# Nanobody replacements against the Acidihalobacter ferrous iron transporter FeoA-like domain-containing protein

Target sequence: MSAGAARETRDSSGSSEGEFPLMLAVVGERVRVVACNGGEAMVKRLAAMGLGLGSELQLVQREGAAGAVVMQGASRMAIGLGLLHRIRVEKV

Starting nanobody, numbered sequentially like the target: DVQLVESGGGVVQPGGSLRLSCVASGYSLSLMIMGWYRQAPGKEREKVAHIYGPTSTTYADSAKGRFTISRDESKNTVYLQMNSLRPEDTAAYYCRARPFTTGDTYWGQGTLVTVSS

The predicted pose of the binder on its target:
């Protein structure tokens, strides 16, 4: 018997840990990336964009169906609607 | 599946220090939110500290200034350095891991810390 970890399935809403999709962030809100819906390819994509685990972002404006613009440090970045739904964040 | 094994708990006098270790297996530390939680008798489990990927950390108010979470990627190990310990820090301390790409949360079995004279 290994001295293993007890496993808990994530709450579908994520509200118990204060986590929510980036899509639901309010303009001006500062957030931190804590999860993504996707496999290894998504992890690599996010890392290449500078949006890996622990990245801090501020939602600058929404672009409707085109997505949103975020600030990361002094840099602006456009994020498509698909990623807004897949990236999960928490308030900073 | 992620497996977590804590160690380093023990009995210490007020003002003392302990270093807890949590060895993770089954997933890379850089791809998980790692954390320490604690549960005193009769109380709910509470966050002590989180470490997000390589550099971001957060702390409960009760831990700030006294506790430091850190990691050693080469050993896939997360640490909690606890200084200036007080009797109210007496609790079972649990390592927690949450992989970046899944919603699952994993807990270790806990290590007991007792602060008393």
């Amino acid at each position: 018997m290994s001295a293993g970890a007890a496993r808990e399935t994530r709450d579908s809403s994520g509200s118990s840990e204060g986590e929510f999709p980036l899509m639901l962030a309010v303009v001006g809100e500062r957030v931190r990336v804590v999860a993504c819906n996707g496999g290894e390819a998504m992890v690599k994509r996010l890392a290449a964009m500078g949006l890996g685990l622990g990245s801090e972002l501020q939602l600058v404006q929404r672009e409707g169906a085109a997505g949103a613009v975020v600030m990361q440090g002094a840099s602006r970045m456009a994020i498509g609607l698909g990623l807004l739904h897949r990236i999960r964040v928490e308030k900073v | 599946d992620v497996q977590l094994v804590e160690s380093g708990g023990g009995v210490v006098q007020p003002g003392g220090s302990l270093r807890l270790s949590c060895v993770a297996s089954g997933y890379s530390l850089s791809l998980m939110i790692m954390g320490w939680y604690r549960q005193a008798p009769g109380k709910e489990r509470e966050k002590v500290a989180h470490i997000y990927g390589p550099t971001s950390t957060t702390y409960a108010d009760s831990a700030k200034g006294r506790f430091t979470i850190s990691r050693d990627e080469s050993k896939n190990t997360v640490y909690l350095q606890m200084n200036s310990l007080r009797p109210e820090d007496t609790a079972a301390y649990y390592c927690r891991a949450r992989p970046f790409t899944t919603g699952d949360t994993y807990w270790g079995q806990g290590t007991l810390v007792t602060v008393s004279s």

All structures and binding outcomes described here were computed, and none was measured by experiment.

## Step 1: R98W

In the binder's CDR3, R98 formed a salt bridge with target E19 while lying near the like charge of target R88. Versus the starting design, R98W was predicted to bind far worse, and it was dropped.

The variant could not be placed reliably on the target, so its contacts were unknown. Losing the salt bridge may have contributed, as may the difficulty of fitting a broad, rigid indole where a flexible chain had been.

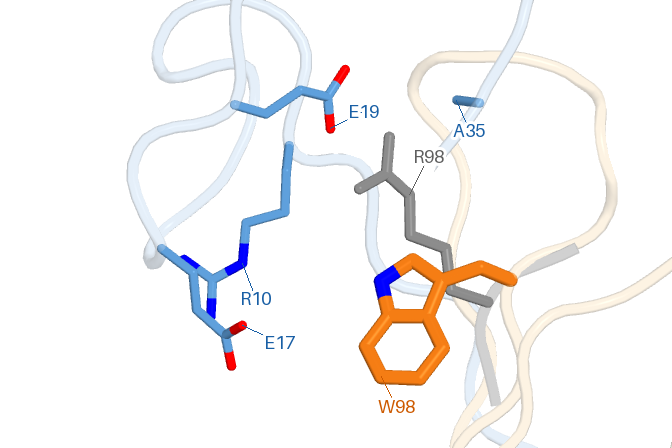
R98W is shown near target R10, E17, E19 and A35, with the old side chain in gray, the new one in orange and target residues in blue. In every panel, a dashed line is a polar contact in that particular model; only those that persist from model to model count as bonds in the text.

## Step 2: D104K

CDR3 residue D104 only grazed target E8 and R10. The D104K variant showed about the same predicted binding as the starting design and was not kept.

K104 made only glancing contact with target R10. Reversing a charge probably mattered little because neither side chain was closely paired with the target.

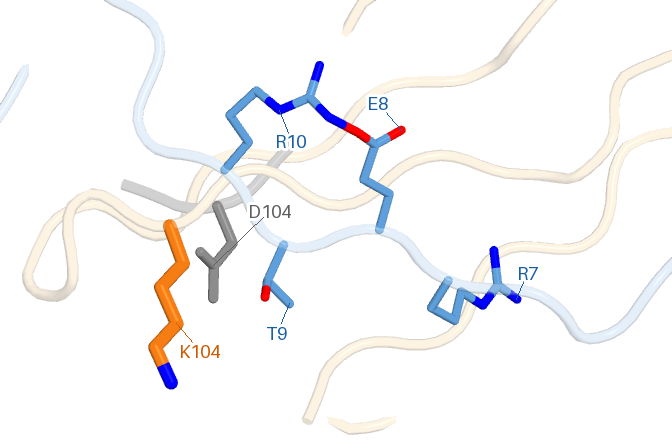
D104K is shown beside target R7, E8, T9 and R10.

## Step 3: R98N

Binder R98, the partner of target E19, was next replaced by a short, neutral amide. The predicted outcome of R98N was a decline in binding, so the starting design remained the best so far.

Again, no trustworthy pose emerged. Asparagine can form hydrogen bonds, but it plausibly offered too little reach or surface to make up for the arginine.

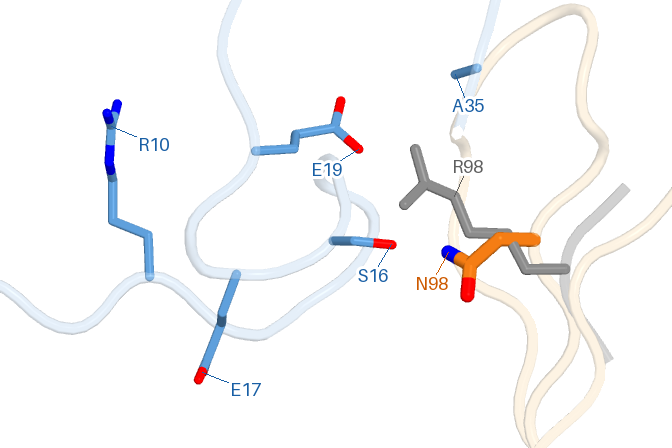
R98N is shown with target R10, S16, E17, E19 and A35.

## Step 4: G53N

In CDR2, binder G53 lay in marginal contact with target L53. According to the prediction, the G53N variant bound far better than the starting design, and it became the best design so far.

N53 formed a hydrogen bond to the backbone of target L53, and the neighboring binder residue Y52 gained contact with target G54. The amide probably supplied an anchor that glycine, lacking a side chain, could not. Even a hydrophobic residue such as leucine offers polar backbone atoms to a binder.

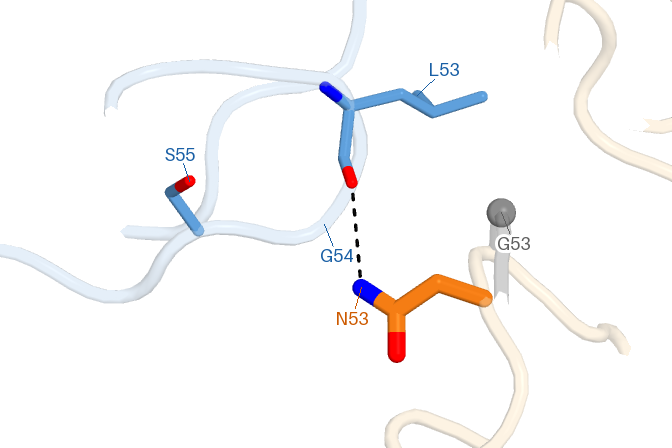
G53N is shown next to target L53, G54 and S55.

## Step 5: T105V

CDR3 residue T105 shared a backbone-to-backbone hydrogen bond with target E8. With T105V, predicted binding stayed about level with the best design so far, and threonine was retained.

V105 made the same bond. Valine resembles threonine in size and branching, and the lost hydroxyl was apparently dispensable for a contact made through the main chain.

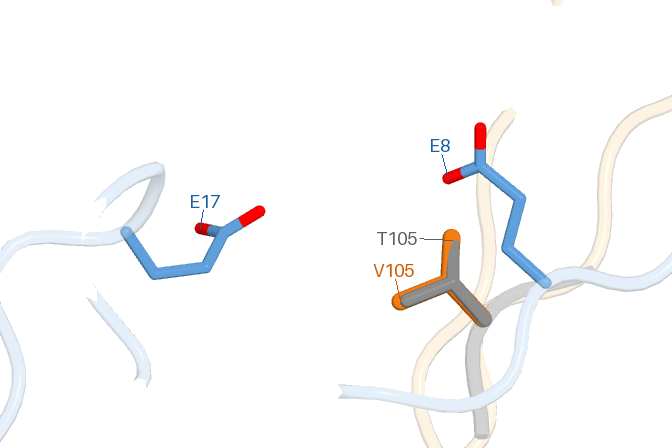
T105V is shown with target E8 and E17.

## Step 6: I33Y/T58E

In CDR1, I33 rested against target V34 and L53, while T58 in CDR2 only brushed target R32. Versus the best design so far, I33Y/T58E was predicted to bind far worse, and the pair was discarded.

The model gave no dependable arrangement of the complex. Tyrosine may have been too large for the hydrophobic spot that isoleucine occupied, but its effect could not be separated from that of the added glutamate.

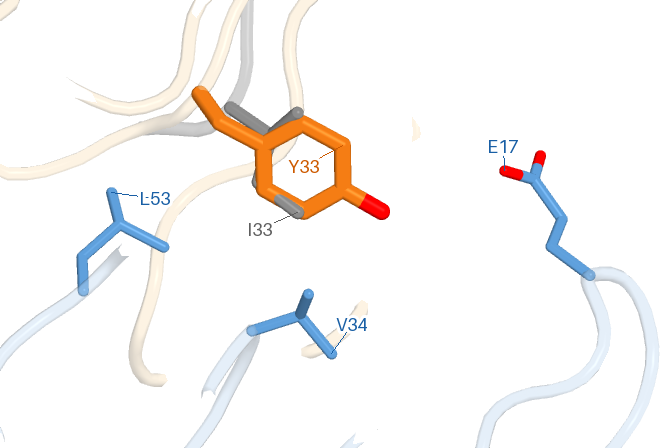
I33Y is shown near target E17, V34 and L53.

## Step 7: R98F

In the design carrying G53N, binder R98 paired with target E19 and lay close to the positive charges of target R10 and R88. The R98F variant showed essentially unchanged predicted binding and was not adopted.

The backbone of F98 formed a hydrogen bond to target R10. Binder P99 and G103 also gained backbone hydrogen bonds with R10, and binder R96 gained a salt bridge with target E8. These contacts, together with relief from charge repulsion, may have offset the lost pairing with E19. A positive charge at position 98 was therefore not indispensable, although the contacts did not explain why phenylalanine was tolerated when tryptophan, tested before G53N, was not.

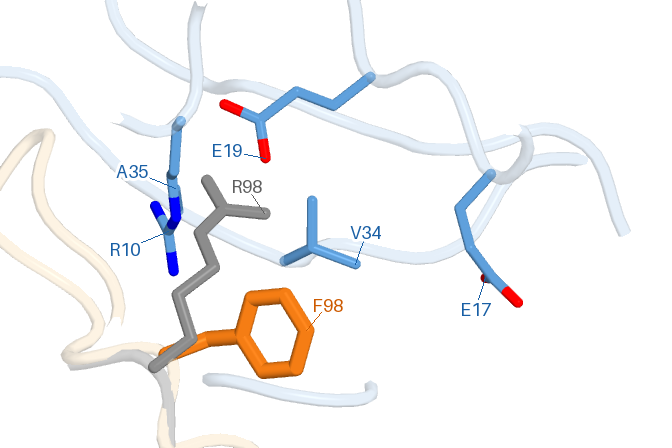
R98F is shown among target R10, E17, E19, V34 and A35.

## Step 8: R98V/Y106V

Two CDR3 residues were changed to valine: R98, which bridged to target E19, and Y106, which lay against target R7. The computed outcome of R98V/Y106V was a steep decline in binding, and neither replacement was kept.

The variant's position on the target was uncertain. Valine can neither form a salt bridge nor cover an arginine as an aromatic ring does, so either replacement, or both, could have been responsible.

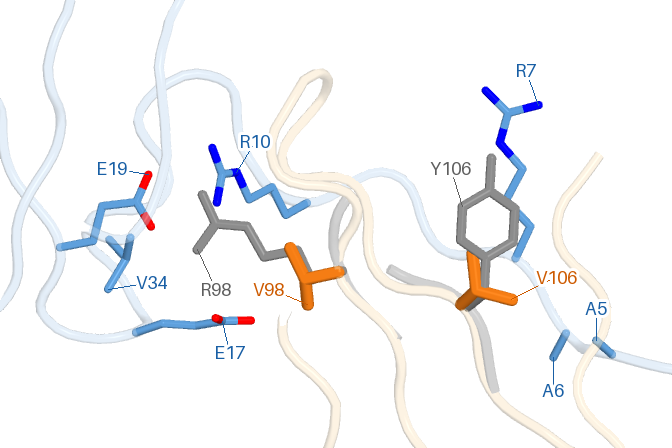
R98V/Y106V is laid onto the earlier design's pose, near target A5, A6, R7, R10, E17, E19 and V34.

## Step 9: R96N

Binder R96, in CDR3, formed a salt bridge with E17 in a target helix. According to the prediction, the R96N variant bound worse than the best design so far, so arginine stayed.

N96 had no persistent contact with the target. This single replacement suggested that reaching and pairing with the glutamate called for a long, positively charged side chain.

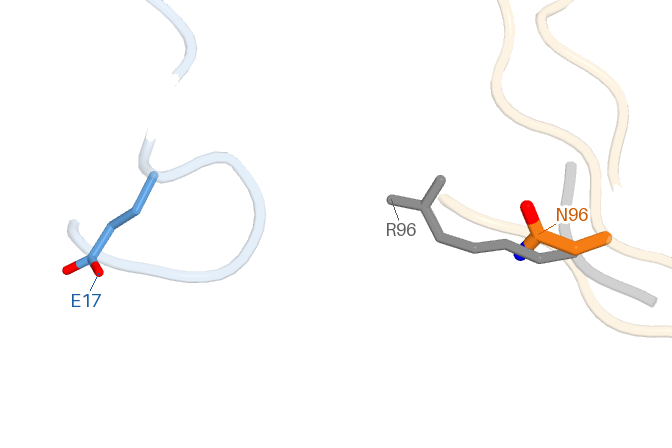
R96N is shown with target E17.

## Step 10: R98S/T102N

In CDR3, R98 still paired with target E19 near R10 and R88, while T102 touched target R10 only lightly. Given R98S/T102N, predicted binding dropped, and the pair was set aside.

S98 held no lasting contact, N102 merely skimmed target C36, and binder S56 lost a hydrogen bond to target R32. The salt bridge had apparently been given up without the compensation seen with phenylalanine, although T102N may have shared in the decline.

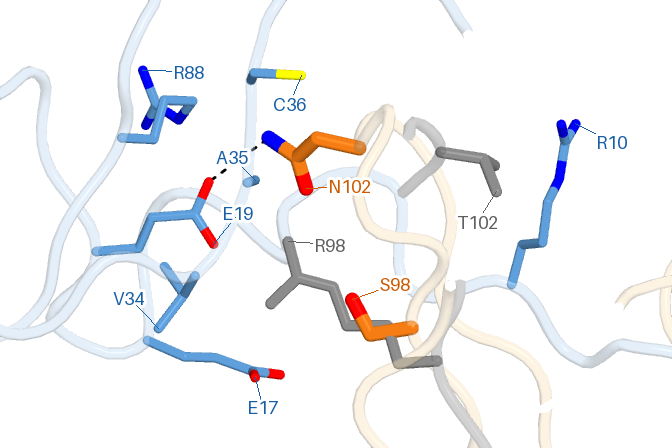
R98S/T102N is shown with target R10, E17, E19, V34, A35, C36 and R88.

## Step 11: I33F/S56E

Binder I33 sat against target V34 and L53, and CDR2 residue S56 was hydrogen-bonded to target R32. Versus the best design so far, I33F/S56E was predicted to bind far worse and was not carried forward.

No reliable pose was found, so there was no evidence that the new glutamate paired with target R32. Both variants with an aromatic ring at position 33 had now fared badly. That pointed to crowding, but each carried a second replacement that could also have done harm.

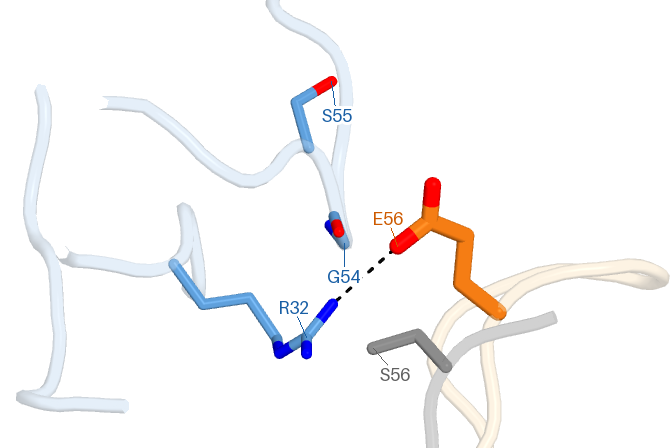
S56E is shown beside target R32, G54 and S55.

## Step 12: F100S

CDR3 residue F100 nestled among target V33, V34, A35 and C36 on a strand, V43 and L46 on a helix, and L53 in a loop. Its backbone also formed a hydrogen bond with that of C36. The F100S variant showed reduced predicted binding, and phenylalanine was retained.

S100 kept the backbone bond and still touched V43 and L53, but lost the rest of the packing. Binder Y52 lost its packing against target V34 and E90, and binder S56 lost its bond to target R32, while binder L31 gained contact with target E40. A small polar side chain probably left the hydrophobic patch underfilled and loosened the neighboring CDR2 contacts.

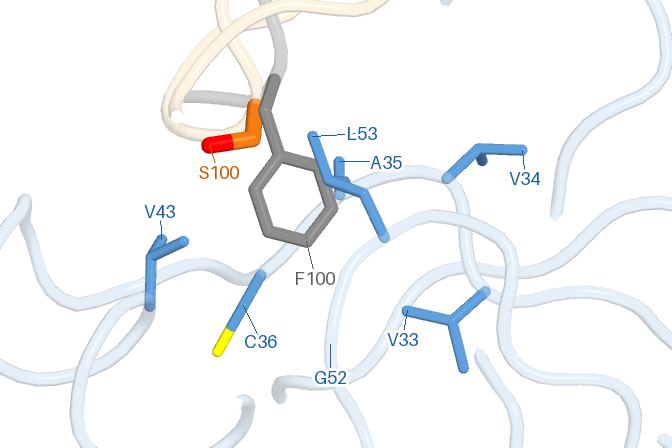
F100S is shown among target V33, V34, A35, C36, V43, G52 and L53.

## Step 13: T101V/T105R

Two CDR3 threonines were replaced: T101, which lay against target G39, and T105, which bonded through its backbone to target E8. The predicted outcome of T101V/T105R was an improvement in binding, and this variant became the best design so far.

V101 settled against target V43, a suitable partner for a nonpolar side chain. R105 kept the backbone bond to E8 and also lay along target E17, forming a salt bridge with it. Since valine at position 105 had changed little, arginine's reach and charge offered a plausible explanation, but neither replacement was tested alone.

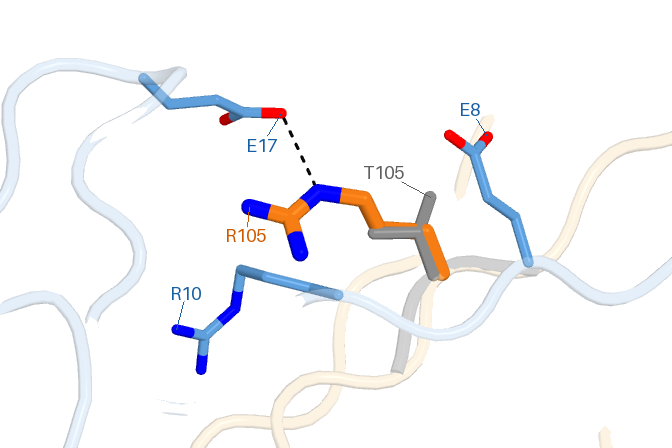
T105R is shown with target E8, R10 and E17.

## Step 14: S56T

Binder S56 formed a hydrogen bond with target R32. According to the prediction, the S56T variant bound about as well as the best design so far, and serine stayed.

T56 leaned against R32 in place of the hydrogen bond. Trading a polar contact for modest packing appeared to be an even exchange.

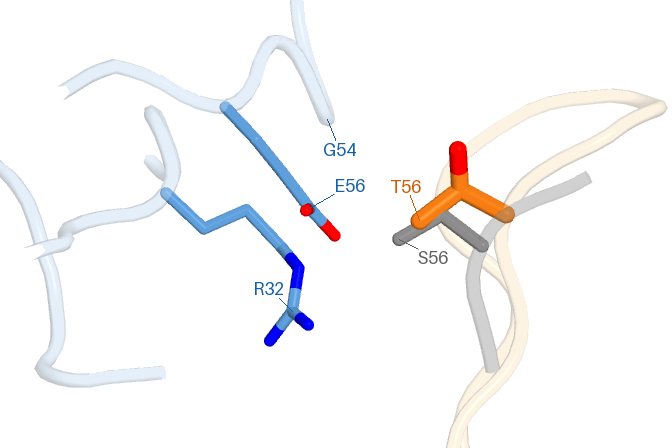
S56T is shown near target R32, G54 and E56.

## Step 15: D104K

D104K was tried again, this time in a design where binder D104 formed a salt bridge with target R7. Predicted binding stayed about level, and the replacement was not kept.

K104 found no stable partner. Binder R105 and W107 lost their backbone bonds to target E8 and A6, and binder Y106 lost contact with target R7. Meanwhile, binder F100 gained contact with target G52, and binder R98 came near the like charge of target R88. The contacts did not readily explain the level result, though it suggested that this stretch of the interface contributed less than it appeared to.

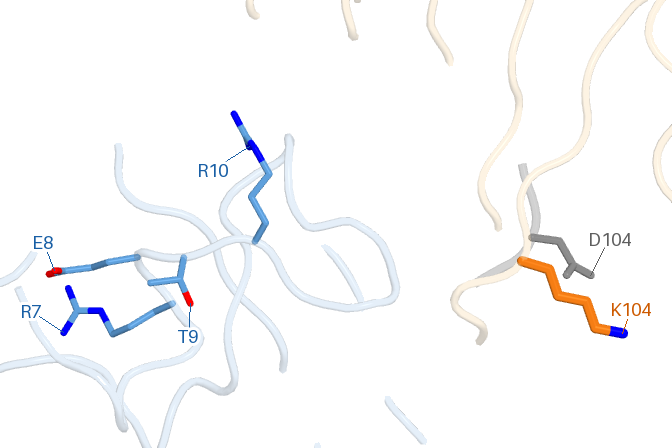
D104K is shown with target R7, E8, T9 and R10.

## Step 16: Y52M

CDR2 residue Y52 covered target R32, V34, L53, G54 and E90, and formed a hydrogen bond with E90. Versus the best design so far, Y52M was predicted to bind far worse, and it was dropped.

M52 still touched R32, V34 and L53, but no longer G54 or E90. Binder N53 lost its bond to the target L53 backbone. Binder R98 lost a salt bridge with target E17 and approached target R88, while binder F100 gained contact with target G52. Methionine kept some hydrophobic packing, but the ring and hydroxyl of tyrosine probably both engaged E90 and helped position N53.

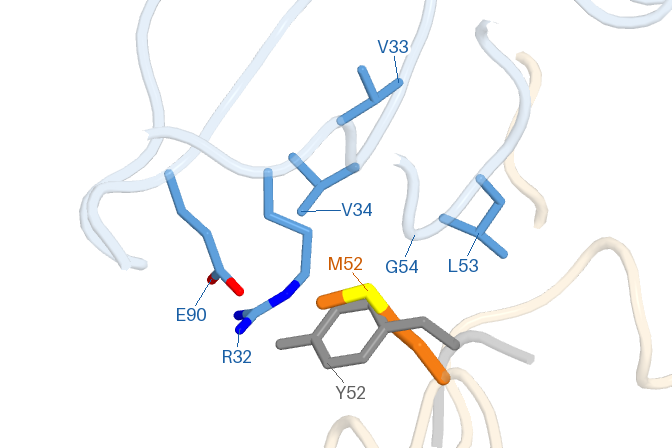
Y52M is shown among target R32, V33, V34, L53, G54 and E90.

## Step 17: Y27T

In CDR1, Y27 made only slight contact with target E40. The Y27T variant showed improved predicted binding and became the best design so far.

T27 itself had no consistent contact with the target. The gains lay in CDR3, where R96 added a salt bridge with target E8, R98 settled against target E17, and F100 reached target G52. Removing a bulky peripheral ring may have let the binder seat more closely, but the contacts did not establish how.

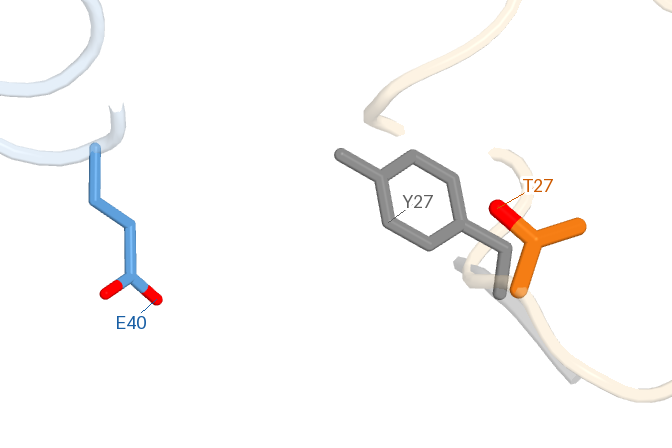
Y27T is shown with target E40.

## Step 18: S30T/I33E

In CDR1, S30 just grazed target L53, while I33 rested on target V34 and L53. Given S30T/I33E, predicted binding fell, and the pair was not kept.

T30 made no lasting contact. E33 still touched L53, but lost V34 and sat near the like charge of target E17. Binder R96 lost its salt bridge with target E8, binder R105 its packing against E8, and binder R98 its packing against E17, although R98 gained contact with V34. A carboxylate between hydrophobic residues and a glutamate was a likely burden, but S30T could not be excluded as a cause.

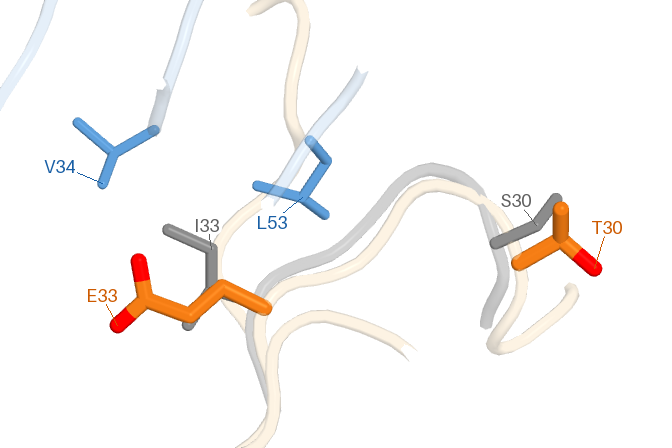
S30T/I33E is shown near target V34 and L53.

## The final design

The best design overall carried Y27T/G53N/T101V/T105R. It was predicted to bind far better than the starting nanobody, and its interface was modelled with confidence.

Final sequence: DVQLVESGGGVVQPGGSLRLSCVASGTSLSLMIMGWYRQAPGKEREKVAHIYNPTSTTYADSAKGRFTISRDESKNTVYLQMNSLRPEDTAAYYCRARPFVTGDRYWGQGTLVTVSS

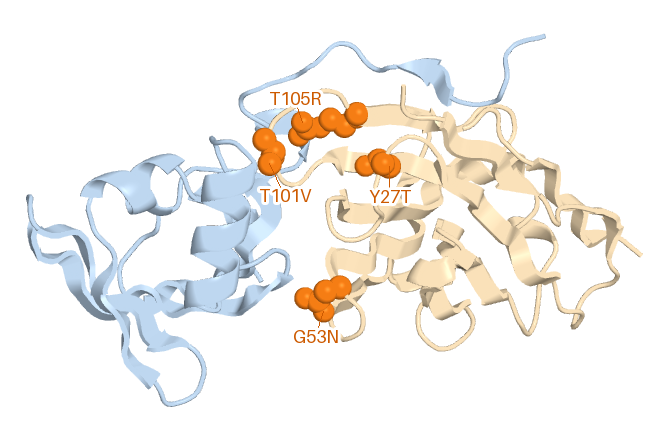
The final complex is shown with the target in pale blue, the binder in pale orange and the side chains that differ from the start as orange spheres.

## What this target wants from a binder

The predictions favored firm coverage of the target's hydrophobic patch around V34, V43, L46 and L53. On the binder, that meant a large nonpolar ring at F100, a compact aliphatic residue at I33, and a tyrosine at position 52 that also formed a hydrogen bond with target E90. Beside it, an asparagine at position 53 engaged the target L53 backbone and gave the largest predicted gain of any step.

The target's acidic E8, E17 and E19 were met by long, positive side chains at binder positions 96, 98 and 105. The evidence was clearest for R96. Position 98 also accepted phenylalanine, and R105 was tested only together with V101. Backbone hydrogen bonds from binder F100 and T102 to target C36, R105 to target E8, and W107 to target A6 further linked the two chains. At the margins, threonine was favored over tyrosine at position 27, while the replacements S56T and D104K made little difference.

The predictions argued against serine at binder position 100, methionine at 52, asparagine at 96, and tryptophan or asparagine at 98. Valine or serine at 98 and aromatic or acidic residues at 33 also looked best avoided, though that evidence came only from paired replacements.